Q: The target is an oxidoreductase from a Rhodospirillaceae bacterium: MTLIKDGAVADDAWTYLGDNDGPLGDRPVIIDFARWRSNDTDLAAHNGPLGIRMRSDQPPALIEPDLGRFDLVALEFPAIADGRSYSHARILRDRYGFRKDLRAVGDVIEDQMFFMARSGINEFELAEDRDTARAIAALSDFSVAYQAASDDLTPAYKLRHGSAID

The starting binder is this nanobody: QVQLVESGGGLVQAGGSLRLSCTASGYNGSFDTEAWYRQAPGKERELVAAIFKNGEPYYADSVKGRFTISRDNTKNTVSLQMDSLKPEDTAVYYCNAFQEDIEDEDAYMFWGQGTQVTVSS

Co-folded model of the target and the binder:
Amino acid sequence: MTLIKDGAVADDAWTYLGDNDGPLGDRPVIIDFARWRSNDTDLAAHNGPLGIRMRSDQPPALIEPDLGRFDLVALEFPAIADGRSYSHARILRDRYGFRKDLRAVGDVIEDQMFFMARSGINEFELAEDRDTARAIAALSDFSVAYQAASDDLTPAYKLRHGSAID
Amino acid sequence: QVQLVESGGGLVQAGGSLRLSCTASGYNGSFDTEAWYRQAPGKERELVAAIFKNGEPYYADSVKGRFTISRDNTKNTVSLQMDSLKPEDTAVYYCNAFQEDIEDEDAYMFWGQGTQVTVSS
């Protein structure tokens, strides 16, 4: 997997853990929602950065009370035709005010990344056989703030830093 | 069901003009974003222009100043006026639309079948 963060290839500091994987240590870990719900002892003792992976059938309301704990929300796009996580990203950004990292995972293709970014997603996991240069180009066209246009959707990763670049 | 149908493609000499149109049917409101993409033989598909719900346009650097995107909501059409055409503009042009449905927590992306534009030198 190649990680694109804020329009550039990045090293992935996060580790995905299964429901029974341990110990967590103090490292940045991403867990599935099922593990969050189980609230096991290892999870309760974790003091490091915590991410949560949400399937497209797990609406963001399920984690809204706990959003202060998460430093990253990973949103699954399980198939090209499944558009639910676009709206989940927008709800997290606009309704719940989540300002940390939103990551697209699963069936992430270059042609749709422009719209994922417009929905508030700032991190993208690409399969190794995808065209990374094409993916970055698509995001650069959008993330240049497109002539400071006053559209209703400033990309959330620009807002996450607390400044208007244009 | 939603269908996007492109028209207006064809053959034109360099320096000429074409106007592409994209008409939506089965459509129950305005789209959040409408766009034109193009794909030349042997090249990657690329975004050419977009128009957002608030009417603001976006243009790729390669077409700025030569292409104009516009929307007519009364006819459910999006048009791409292409002026000062160059041989490197030769491609299949695709209409695209994107719509979120926040209340149903879903989103939809639609593509047309494409229309060929050929610019002879």

A: All structures and outcomes here are computed predictions, with no measurement behind them.

Q: The first candidate changes binder Tyr58 to His in CDR2, and Glu105 to Asp and Met109 to Phe in CDR3. What happens?

A: Tyr58 rests on target Asp141, Glu105 on target His88 and Ile91, and Met109 on target Gln112 and Phe115. The combination brings a large predicted loss, so the starting design remains the baseline. No reliable binding pose emerges to show which substitution is responsible.

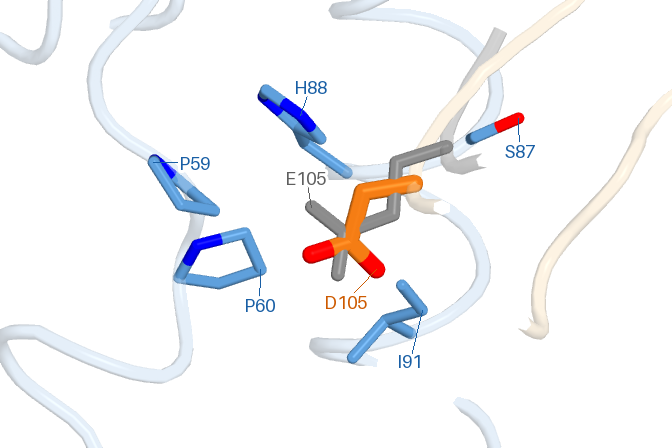
Glu105 to Asp near target His88 and Ile91, with the old side chain gray, the new one orange and target residues blue. Dashes in these pictures mark polar contacts in a single prediction; some don't hold up in repeat predictions, and the text doesn't count them.

Q: What about Phe52 to Glu in CDR2?

A: Phe52 lies against target Phe114 and Arg118. Predicted affinity rises, and this becomes the baseline. Glu52 gives up the aromatic contact but forms a salt bridge with Arg118, as does binder Glu100. A complementary charge probably suits that arginine better than a neutral ring.

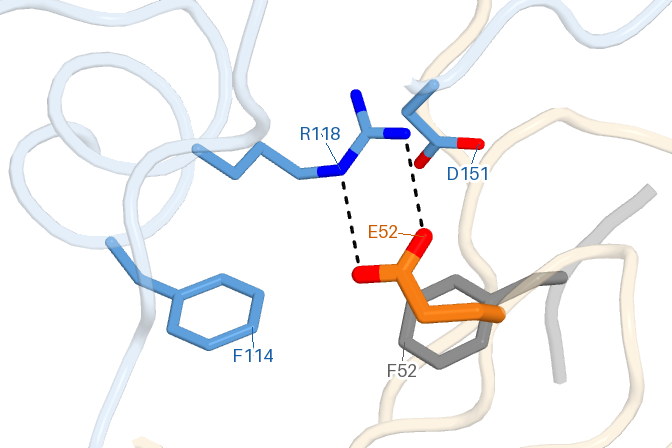
Phe52 to Glu beside target Phe114 and Arg118.

Q: And Asn96 to Trp, Glu105 to Leu and Asp106 to Tyr, all in CDR3?

A: Asn96 touches target Phe115, Glu105 hydrogen-bonds to target His88, and Asp106 bonds to target Arg84 and Ser87. The set is computed to be strongly unfavorable and is dropped. The binder cannot be placed with confidence, so crowding by the larger rings is only a guess.

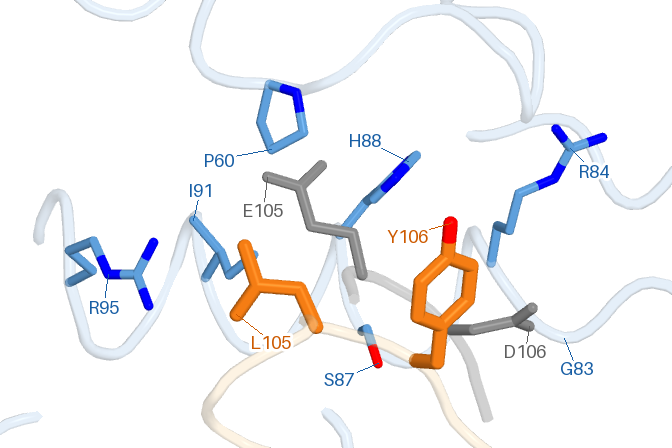
Glu105 to Leu and Asp106 to Tyr, laid onto the earlier pose near target Arg84 and His88.

Q: How do Thr33 to Ile in CDR1 and Ile102 to Leu in CDR3 fare?

A: Thr33 touches target Phe115 and hydrogen-bonds to target Arg118, while Ile102 meets target Ser87, Arg90 and Ile91. The pair outperforms the baseline in silico, and both are kept. Ile33 nestles against target Phe114, Phe115 and Arg118, and Leu102 retains Ser87 and Arg90. Extra nonpolar surface against two rings plausibly outweighs the lost hydrogen bond, though neither substitution is tested alone.

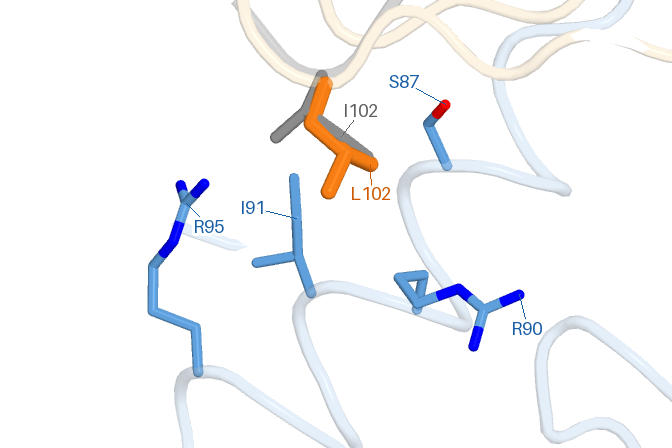
Ile102 to Leu beside target Ser87, Arg90 and Ile91.

Q: What comes of Tyr58 to His with Glu105 to Asp?

A: In this baseline, Tyr58 contacts target Phe114 and Glu105 contacts target Ile91. Predicted affinity falls sharply, and neither is kept. His58 adds target Phe142, while Asp105 leaves Ile91 and hydrogen-bonds to target His88. Losing Ile91 may matter, but the contacts do not explain so large a drop.

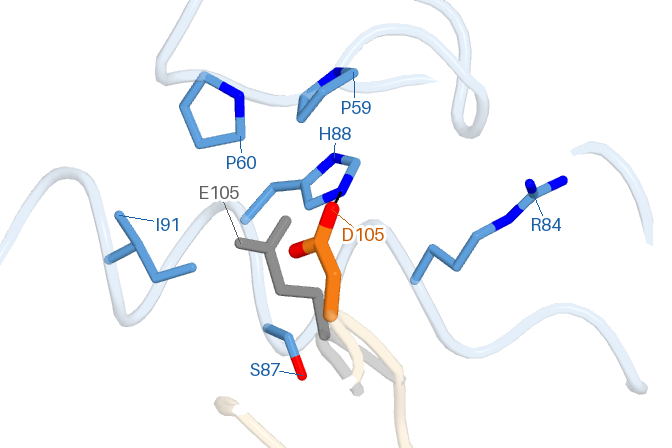
Glu105 to Asp near target His88 and Ile91.

Q: Suppose the substitutions are Glu105 to Leu and Asp106 to Glu?

A: Glu105 leans on target Ile91. Asp106 hydrogen-bonds to the backbone of target Arg84 and, through its own backbone, to target Ser87. The result is a predicted loss, so the baseline stands. The pose shifts: Leu105 meets target Asp94 and Arg95, Glu106 keeps only Ser87, and binder Arg45 loses its salt bridge to target Asp111. This stretch of CDR3 may help position the whole nanobody.

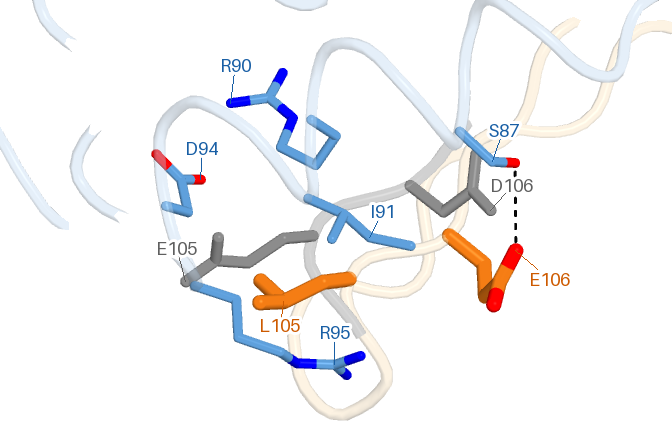
Glu105 to Leu and Asp106 to Glu near target Ser87, Asp94 and Arg95, with the old binder laid onto the new pose.

Q: What if Glu105 to Leu comes with Leu102 to Ile?

A: Leu102 sits against target Ser87 and Arg90, with Glu105 on target Ile91. This candidate underperforms by a wide margin in silico and is set aside. Ile102 finds no lasting contact and Leu105 only grazes Ile91, suggesting that the loop loosens its hold on this helix.

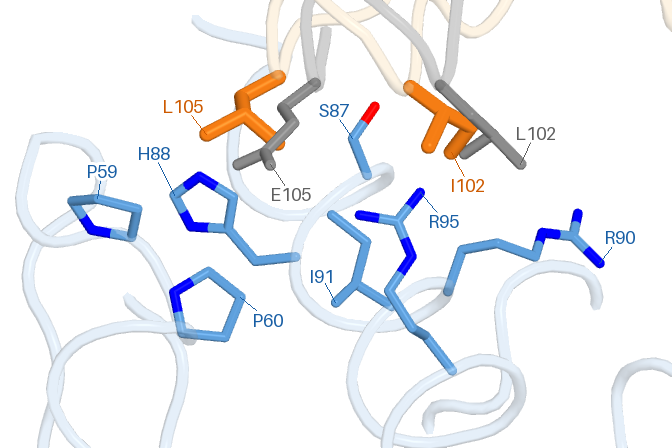
Glu105 to Leu and Leu102 to Ile near target Ser87, Arg90 and Ile91.

Q: How about Glu56 to Ile in CDR2, with Glu105 to Asp and Asp106 to Asn?

A: Glu56 has no consistent partner, Glu105 touches target Ile91, and Asp106 holds target Arg84 and Ser87. The trio is expected to reduce affinity greatly and is discarded. Ile56 stays unengaged, Asn106 preserves the hydrogen bonds, and Asp105 again trades Ile91 for target His88. That trade or the removal of two negative charges could contribute, but the contacts leave the cause open.

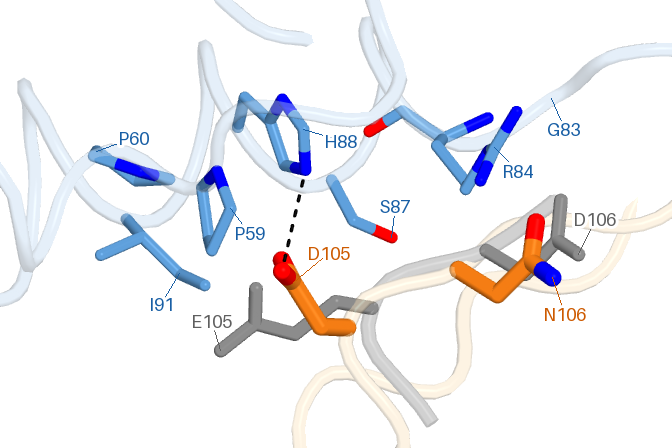
Glu105 to Asp and Asp106 to Asn near target Arg84, Ser87 and His88.

Q: And Tyr58 to Phe, with Glu100 to Met and Leu102 to Ile in CDR3?

A: Tyr58 touches target Phe114, and Leu102 target Ser87 and Arg90. Glu100 makes a salt bridge with Arg90 and a hydrogen bond with target Ser119. Predicted affinity is about level, so the baseline stays. Met100 lies along target Tyr86, Ser87, Arg90 and Ser119, while Phe58 adds target Asp141 and Ile102 adds target Ile91. Broader packing may offset the missing salt bridge.

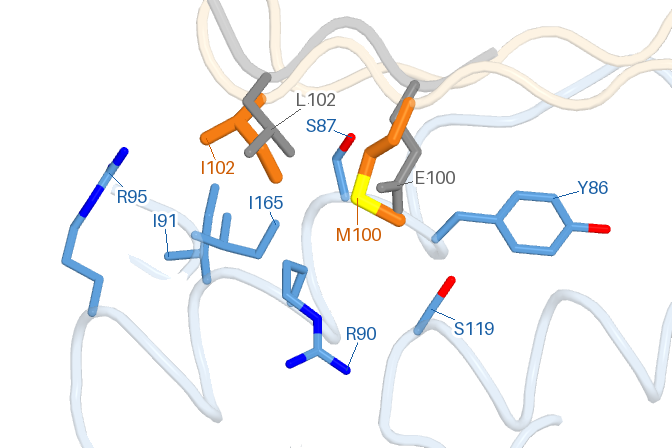
Glu100 to Met and Leu102 to Ile near target Tyr86, Arg90 and Ile91.

Q: What do Tyr59 to Arg in CDR2, plus Glu100 to Asp and Ala107 to Pro in CDR3, do?

A: Tyr59 brushes target Asp141, and Glu100 pairs with target Arg90. Ala107 fits against target Gly83 and Tyr86, with a backbone hydrogen bond to Gly83. A large predicted loss leaves the baseline unchanged. Asp100 keeps the salt bridge, but Arg59 and Pro107 lack stable contacts, and the binder shifts. Proline has no backbone NH to donate, which could explain the lost Gly83 bond, although its effect is not isolated.

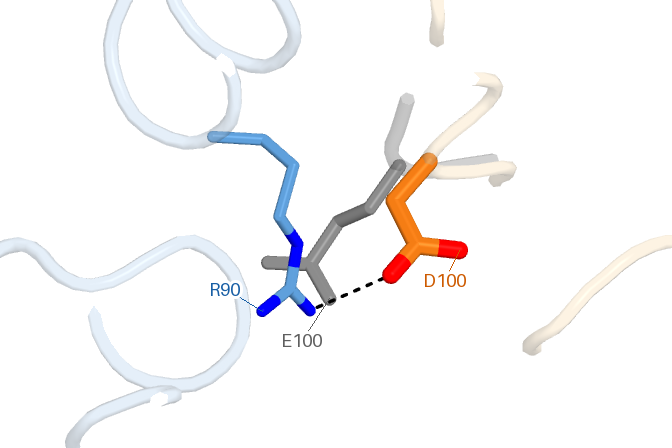
Glu100 to Asp beside target Arg90, with the old binder laid onto the new pose.

Q: What about Leu102 to Val alone?

A: Leu102 contacts target Ser87 and Arg90. The substitution is computed to be unfavorable, so leucine stays. Val102 touches only target Ile91. Being one carbon smaller, it probably cannot span the surface that leucine or isoleucine can reach.

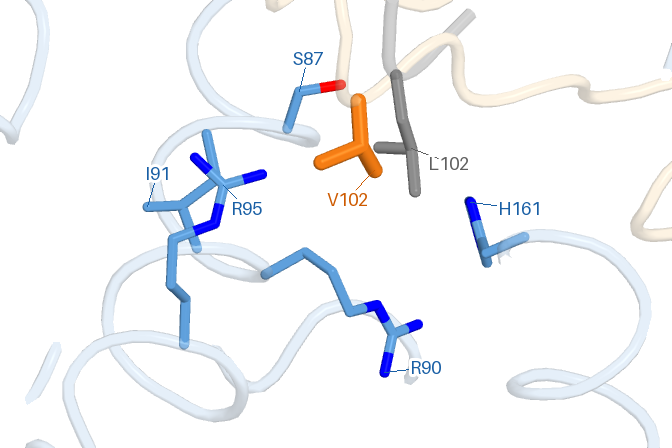
Leu102 to Val beside target Ser87, Arg90 and Ile91.

Q: How does a candidate with Glu56 to Ile, Tyr58 to His and Met109 to Phe compare?

A: Glu56 has no regular contact, Tyr58 touches target Phe114, and Met109 meets target Gln112 and Phe115. Together the changes are expected to enhance affinity, and all enter the baseline. Phe109 keeps both partners and adds target Tyr86, His58 adds target Phe142, and Ile56 remains free. Binder Asp61 also gains a backbone hydrogen bond to target Asp141. Richer aromatic packing is a likely reason, though no single substitution can take the credit. His58, Phe109 and Ile56 each appear in earlier losses, always alongside Asp105.

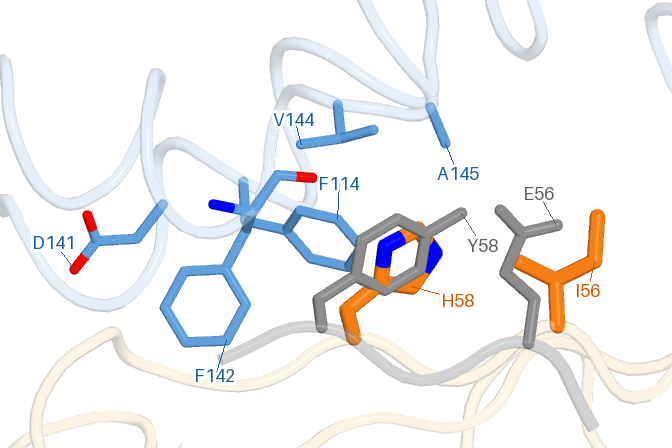
Tyr58 to His and Glu56 to Ile, with target Phe114, Asp141 and Phe142.

Q: What follows from Ile33 to Tyr, with Asp101 to Leu and Glu105 to Ile in CDR3?

A: Ile33 sits among target Phe114, Phe115 and Arg118, Asp101 skims target Ser87, and Glu105 touches target Ile91. Predicted affinity falls steeply, and none is retained. There is no trustworthy pose to inspect. Tyrosine may be too bulky at position 33, but the other substitutions could equally be responsible.

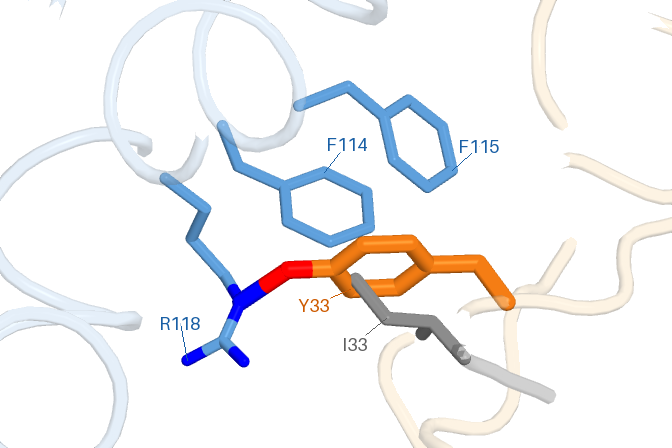
Ile33 to Tyr with target Phe114, Phe115 and Arg118.

Q: And Glu105 to Asp by itself?

A: Glu105 rests on target Ile91. The candidate underperforms in silico, so glutamate remains. Asp105 contacts target His88 instead. Since the charge is the same, glutamate's extra methylene probably supplies useful reach. This may account for part of the earlier losses involving Asp105.

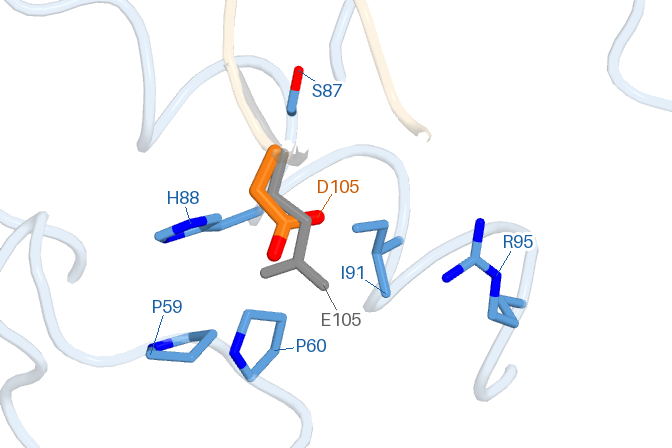
Glu105 to Asp beside target His88 and Ile91.

Q: What about Tyr59 to Phe with Asp106 to Tyr?

A: Tyr59 lightly touches target Asp141 and Phe142. Asp106 bonds to target Arg84 and Ser87 but lies near the like-charged target Asp82. The pair gives a predicted loss and is not adopted. Phe59 stays peripheral, while Tyr106 exchanges the Arg84 hydrogen bond for bonds to the backbones of target Ala81 and Gly83. Binder Glu100 loses its bond to target Ser119. The larger ring may disturb the loop, though the contacts give no clear explanation.

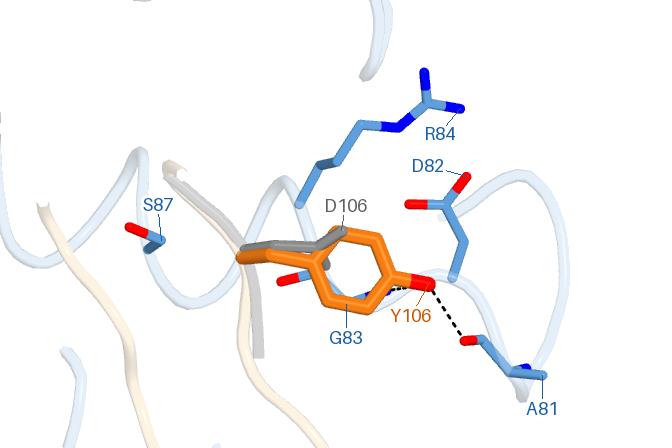
Asp106 to Tyr near target Ala81, Asp82, Gly83 and Arg84.

Q: How do Glu52 to Ala and Glu105 to Asp fare together?

A: Glu52 forms a salt bridge with target Arg118, and Glu105 touches target Ile91. This is computed to be highly unfavorable, and the baseline holds. No dependable pose is found. Asp105 alone costs less, which suggests that removing the Glu52 salt bridge adds to the damage.

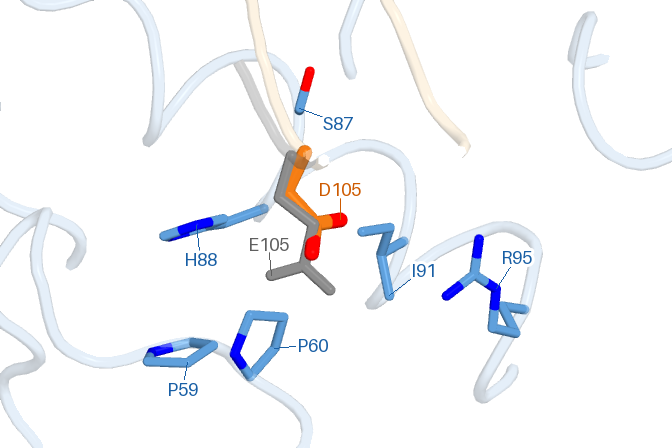
Glu105 to Asp, laid onto the earlier pose near target His88 and Ile91.

Q: And Glu100 to Ile?

A: Glu100 pairs with target Arg90 and hydrogen-bonds to target Ser119. Predicted affinity is essentially unchanged, so glutamate is kept. The pose shifts, and Ile100 lies against target Tyr86, Ser87 and Arg90. As with methionine, nonpolar packing seems to compensate for the lost polar bonds.

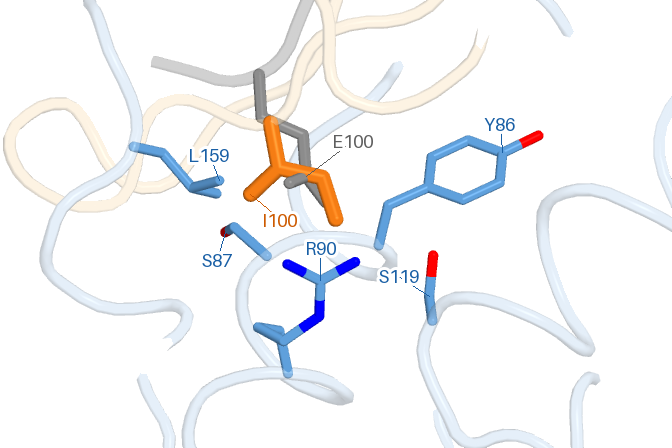
Glu100 to Ile near target Tyr86, Ser87 and Arg90.

Q: Which design comes out best overall?

A: It carries Thr33 to Ile, Phe52 to Glu, Glu56 to Ile, Tyr58 to His, Ile102 to Leu and Met109 to Phe. It shows a large predicted gain over the start, with a confidently modelled interface.

Its sequence is: QVQLVESGGGLVQAGGSLRLSCTASGYNGSFDIEAWYRQAPGKERELVAAIEKNGIPHYADSVKGRFTISRDNTKNTVSLQMDSLKPEDTAVYYCNAFQEDLEDEDAYFFWGQGTQVTVSS

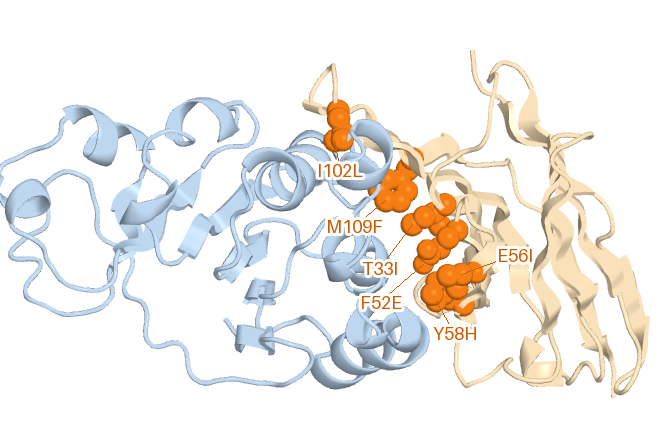
The whole final complex, with the target pale blue, the binder pale orange and side chains that differ from the start as orange spheres.

Q: What does this target want from a binder?

A: The predictions favor nonpolar and aromatic side chains over target Tyr86, Phe114, Phe115 and Phe142. Binder Ile33, Leu47, His58, Phe98 and Phe109 supply these, although the substitutions among them are only assessed in groups. Around that patch, complementary charges are favored, most clearly binder Glu52 against target Arg118, with framework Arg45 also pairing with target Asp111.

Along the target helix from Gly83 to Ile91, reach and backbone fit appear to matter. The predictions favor leucine over valine at binder position 102 and glutamate over aspartate at 105, with Asp106 and Ala107 providing backbone hydrogen bonds. Position 100 is more tolerant, accepting glutamate's salt bridge or nonpolar packing. The clearest thing to avoid is shortening 102 or 105. Removing the charge at 52 also looks costly. Hydrophobic residues at 105, replacements at 106, proline at 107 and large rings at 33 or 96 deserve caution, since they occur only in combinations predicted to lose affinity.